The binder covers an exposed, largely hydrophobic strand, a neighbouring helix and nearby loops on its target, a bacterial DUF5615 family PIN-like protein.

Target sequence: MRWLADECVSASLVAALRADGHDVLYVAEMAAGMSDADVVTMAATDGRLLLTEDKDFGELTVRFGRAVPGLVLLRIDPTNAKL

Starting minibinder, 94 residues: QEAPFAIIPEGRDEEFKKFVEERKDKDPEPLFTVQGHPMYMFKFNDRAVITFVEFGDRSLEVAVRGEDADELEKFVKSEEFKKIAETLFDVLLN

Binder strand 4 pairs with the target backbone at Leu71, Leu73 and Arg75, while binder helix 3 rests against target Trp3, Leu13 and Leu74. Every structure, and every gain, loss or tie in binding, is computed rather than measured. Each mutant is compared with the parent, the best design so far. Residues belong to the binder unless marked as the target's.

## Mutant 1

Q: What does P4A+F5V+E80Q do to binding?

A: It reduces predicted binding. Positions 4 and 5 have no stable target contact before or after, and Gln80 touches target Met1 as Glu80 does. The binder shifts, but these contacts leave the loss unexplained.

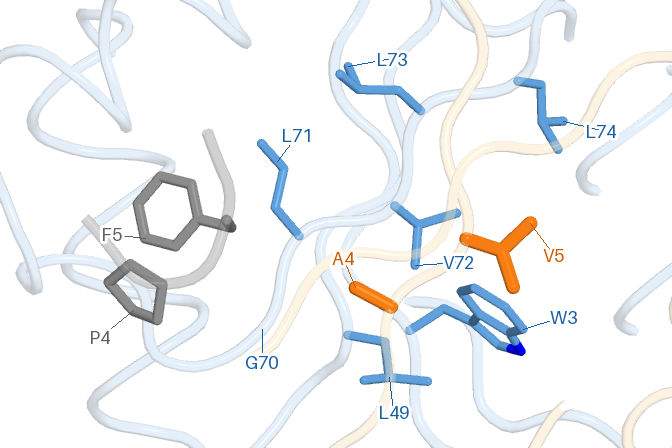
F5V and P4A near target Leu71 and Leu73, with the old binder overlaid on the new pose (old side chains gray, new orange, target blue). The close-ups each come from a single predicted structure, whose polar contacts are dashed; the description keeps to bonds found in a majority of the models.

## Mutant 2

Q: Is Q1R+F5M+I7V+F16Y at least as good as the parent?

A: Yes, it is predicted to roughly match the parent, which stays. The binder moves, but none of these loop and helix 1 positions engages the target steadily in either version.

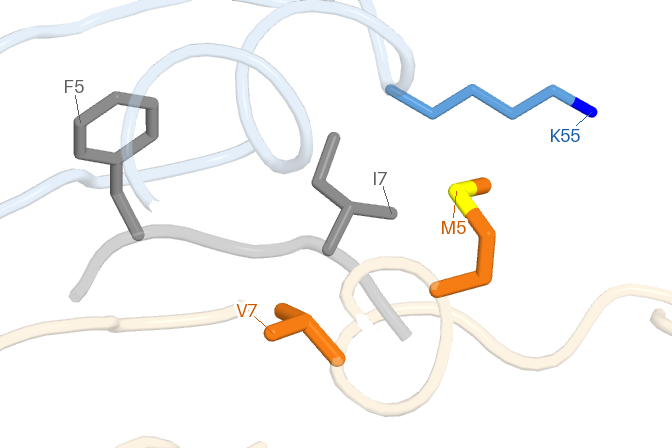
F5M and I7V near target Lys55, with the old binder overlaid on the new pose.

## Mutant 3

Q: Would you keep F19Y+A63D+L88I or drop it?

A: Keep it; predicted binding improves, and it becomes the parent. Asp63 retains the backbone hydrogen bond to target Leu73 and now also packs against it. Ile88 preserves leucine's contacts, and Tyr19 makes none. As the binder resettles, Glu2 forms a salt bridge with target Arg63, and Arg58 meets target Asp77. These additions may explain the gain, but no single mutation can be credited.

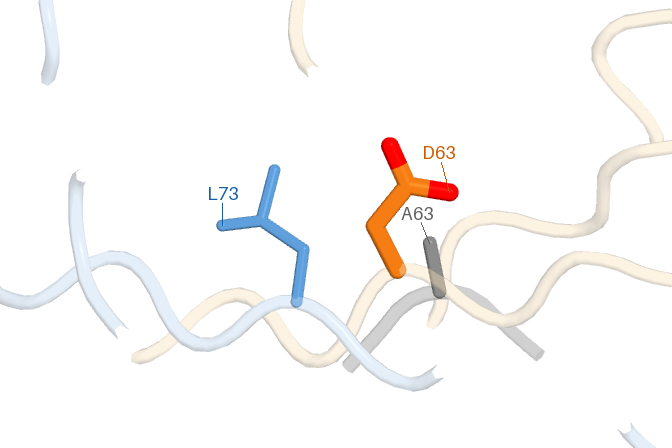
A63D beside target Leu73.

## Mutant 4

Q: Does E2D+P4A+F75K sacrifice binding strength?

A: Yes, predicted strength falls sharply. The shorter Asp2 loses the salt bridge to target Arg63, and Ala4 leaves target Glu59. Lys75 gives up phenylalanine's packing against target Met1 and Pro69, a nonpolar patch probably ill suited to a charge.

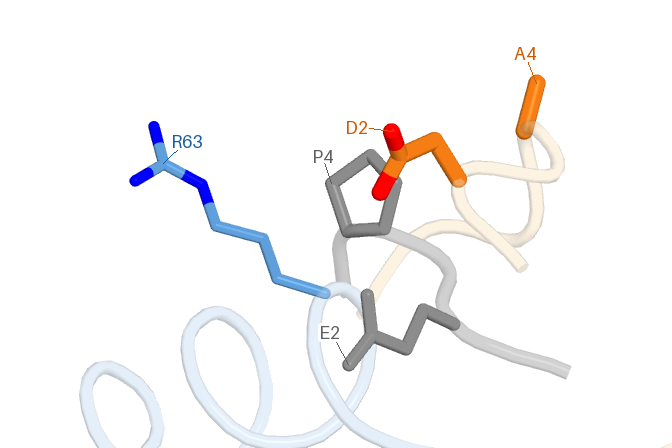
E2D and P4A near target Arg63, with the old binder overlaid on the new pose.

## Mutant 5

Q: True or false: P4I+R58Y+L72M changes binding very little.

A: False; modelled binding deteriorates. Tyr58 lies along target Ile76, Asp77 and Pro78 but cannot replace arginine's salt bridge to that aspartate. Ile4 and Met72 lose touch with target Glu59 and Pro69, respectively.

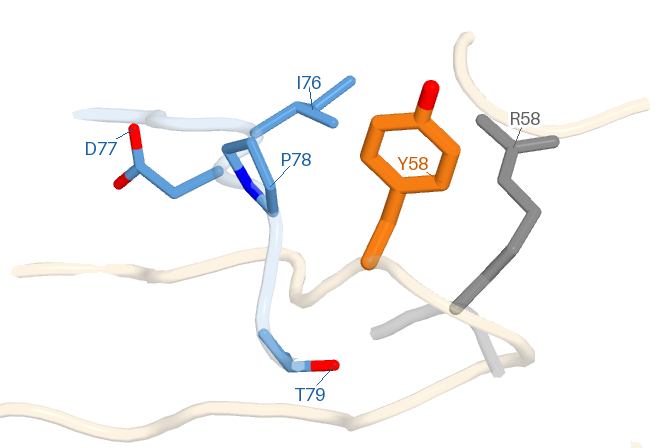
R58Y beside target Ile76, Asp77 and Pro78.

## Mutant 6

Q: How does E2N+P4E+E67D affect binding?

A: Predicted binding weakens. Neutral Asn2 loses the salt bridge to target Arg63, and the shorter Asp67 no longer reaches target Phe64. Glu4 loses proline's contact with target Glu59, a like charge.

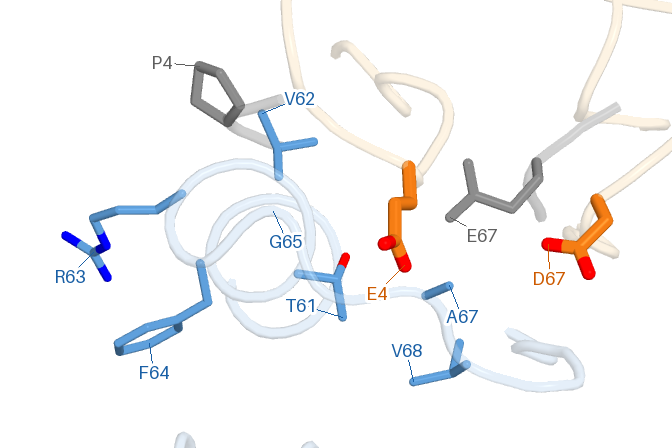
E67D and P4E near target Thr61, Arg63 and Phe64.

## Mutant 7

Q: Does R12K+S59P+R65Q+L72F clear the bar set by the parent?

A: No, it is predicted to fall far short. Pro59 loses the backbone bond to target Asp77, and Gln65 those to target Gly70 and Leu71. Phe72 also leaves target Pro69. Proline lacks a backbone NH, so disrupted strand pairing is a plausible cause.

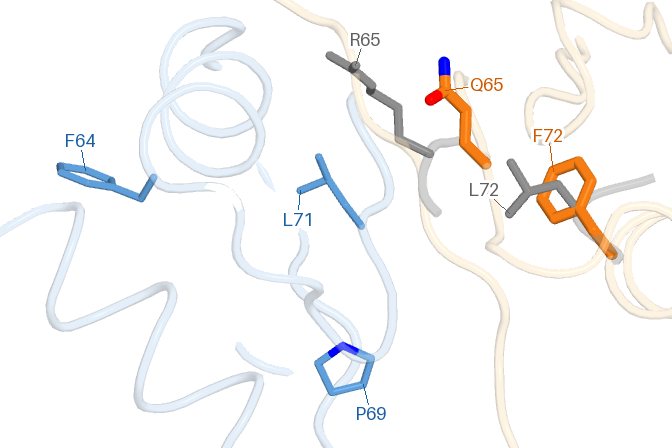
R65Q and L72F near target Phe64, Pro69 and Leu71.

## Mutant 8

Q: Should G11E+S59A+E61H+R65Y be kept or dropped?

A: Kept; computed binding improves, making this the parent. Ala59, His61 and Tyr65 preserve the strand pairing, while Glu11 makes no steady contact. His61 adds packing against target Asp77, perhaps an easier neighbour for histidine than for glutamate. Pro4, Pro9 and Glu54 reach target Thr61, Lys55 and Thr79, respectively, although Arg58 loses its salt bridge.

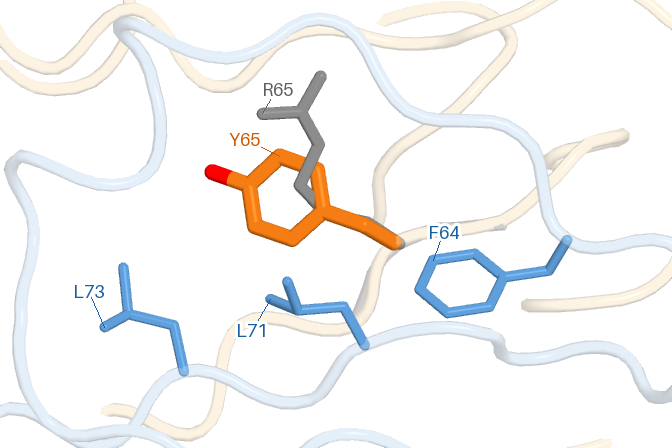
R65Y near target Phe64, Leu71 and Leu73.

## Mutant 9

Q: Does A59Y+H61N+I88P+L93N cost binding strength?

A: Yes, the predicted cost is large. The mutant cannot be placed reliably, so its contacts are unknown. Proline may distort helix 3 where Ile88 meets target Leu13 and Leu74, and polar Asn93 seems a poor partner for target Ile76.

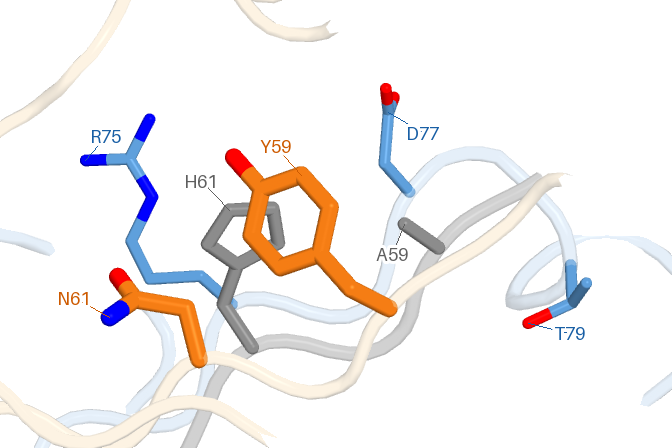
H61N and A59Y with target Arg75, Asp77 and Thr79.

## Mutant 10

Q: True or false: I7K+I8G+D63K+L72M leaves binding much the same.

A: False; predicted binding declines. Lys63 still pairs with target Leu73, so the trouble may lie elsewhere. Lys7 loses isoleucine's hold on target Gly58 and Leu71, Phe5 slips off target Phe64 and Leu71, and Met72 leaves target Pro69.

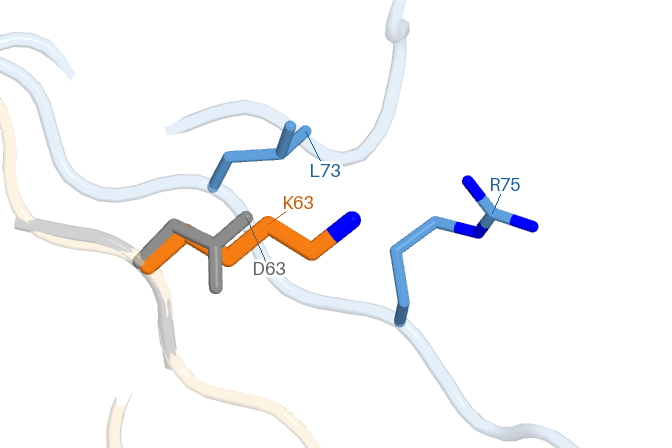
D63K beside target Leu73 and Arg75.

## Mutant 11

Q: What is the binding consequence of D57L+L60V+E71D+V91L?

A: Greatly reduced binding is predicted. Leu57 retains the backbone bond to target Thr79, Leu91 stays against target Ser12 and Leu13, and Val60 meets target Ile76. Asp71 loses only a glancing contact. These local changes hardly explain the drop, though Pro4, Phe5 and Ile7 also lose packing.

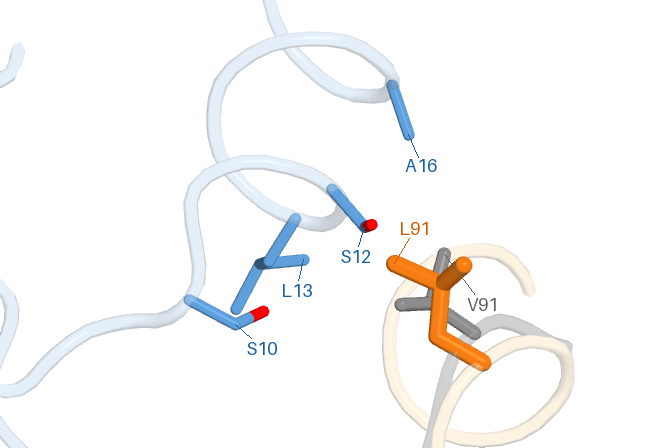
V91L near target Ser12, Leu13 and Ala16.

## Mutant 12

Q: Does V62I+E67N+F75W measure up to the parent?

A: Yes, predicted binding is about equal, and the parent stays. Ile62 still touches target Leu74, while Trp75 keeps target Met1 and trades target Pro69 for Val72. Both sites appear to tolerate a larger hydrophobic group. Asn67 gives up only marginal contacts.

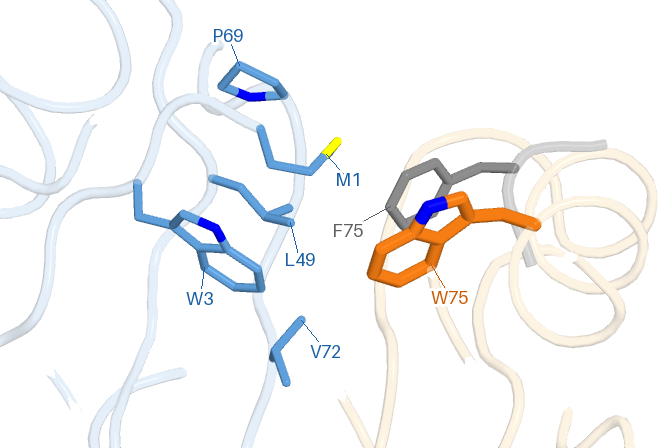
F75W near target Met1, Pro69 and Val72.

## Mutant 13

Q: Would you keep I7N+I84E+L92F or drop it?

A: Drop it; predicted binding suffers badly, and no dependable placement emerges. In the parent, Ile7 covers target Leu71, and Ile84 target Trp3 and His22, so polar replacements probably fit poorly. Phe92 might also crowd target Ile76.

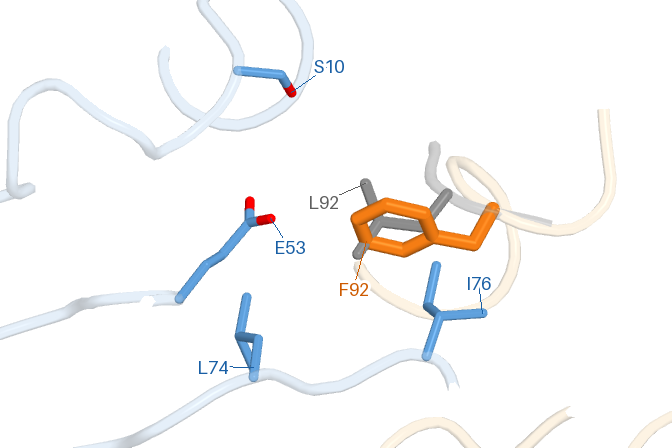
L92F near target Leu74 and Ile76, with the mutant overlaid on the parent's pose.

## Mutant 14

Q: Does L60K+I84L+I88K+L92V give up binding strength?

A: Yes, a great deal is expected to be lost. The binder's position is uncertain, so contacts cannot settle why. One suspect is Lys88, which would put a charge against target Leu13 and Leu74.

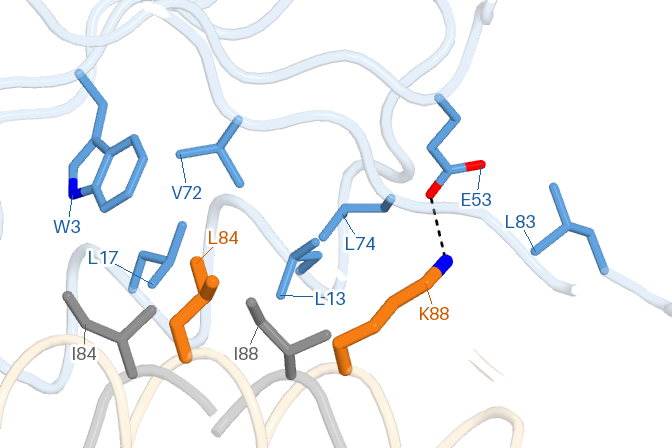
I84L and I88K with target Trp3, Leu13 and Leu74.

## Mutant 15

Q: True or false: F5G+Y65F+K74A makes little difference to binding.

A: False; computed binding worsens. Phe65 preserves tyrosine's contacts, and position 74 has none either way. The likelier cause is Gly5, which loses phenylalanine's backbone bond to target Val62 and its packing against target Val62, Phe64 and Leu71.

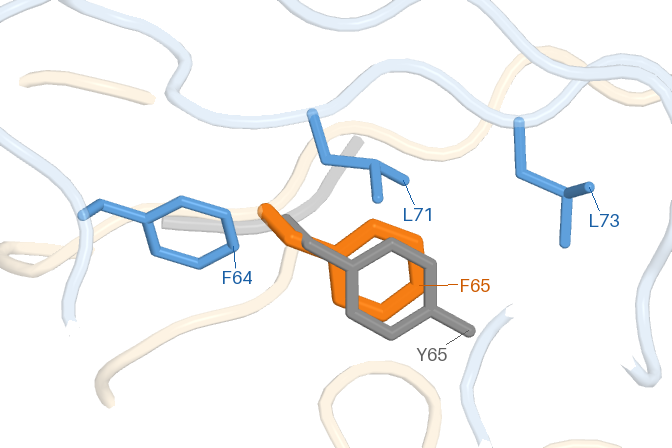
Y65F near target Phe64, Leu71 and Leu73.

## Mutant 16

Q: How would you summarise the effect of E54K+L72V+I84F+I88W?

A: Predicted binding is reduced. Phe84 and Trp88 touch more of the target's hydrophobic surface, but the binder shifts, perhaps to accommodate their bulk, and Pro4 and Phe5 lose packing. Lys54 and Val72 also leave target Thr79 and Pro69, respectively.

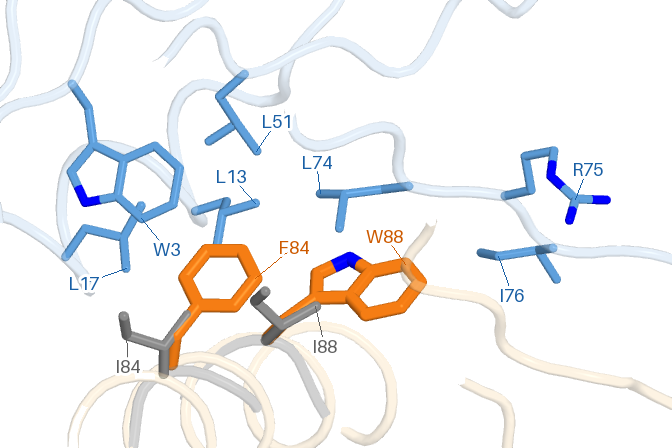
I84F and I88W near target Trp3, Leu13, Leu17 and Leu74.

## What the target wants

The best design is mutant 8, which carries F19Y+A63D+L88I and G11E+S59A+E61H+R65Y and is predicted to bind far better than the start.

Final sequence: QEAPFAIIPEERDEEFKKYVEERKDKDPEPLFTVQGHPMYMFKFNDRAVITFVEFGDRALHVDVYGEDADELEKFVKSEEFKKIAETIFDVLLN

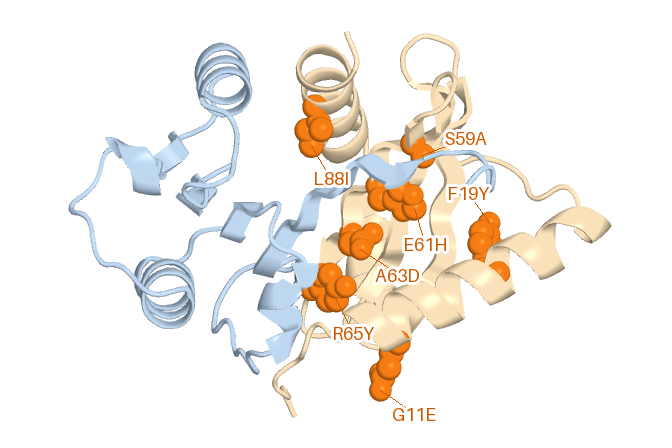
The final complex, target pale blue and binder pale orange, with side chains changed from the start as orange spheres.

The predictions favor an intact strand in which binder positions 59, 61, 63 and 65 pair with the target backbone from Gly70 to Asp77. Side chains can vary here; the best design uses Ala59, His61, Asp63 and Tyr65, with Asp13 nearby to complement target Arg75.

They also favor hydrophobic packing around that strand: aliphatic Ile84, Ile88, Val91 and Leu92 over target Trp3, Leu13, Leu74 and Ile76, and Leu72 plus an aromatic residue at 75 over target Pro69 and Met1. Phe5 and Ile7, replaceable at first, appear to matter once their loop settles against target Leu71.

Because mutations always come in groups, the warnings are inferences. The predictions argue against proline in the pairing strand or helix 3, charges on the hydrophobic patches, bulky aromatics at 84 and 88 together, and replacing Pro4 or Leu72.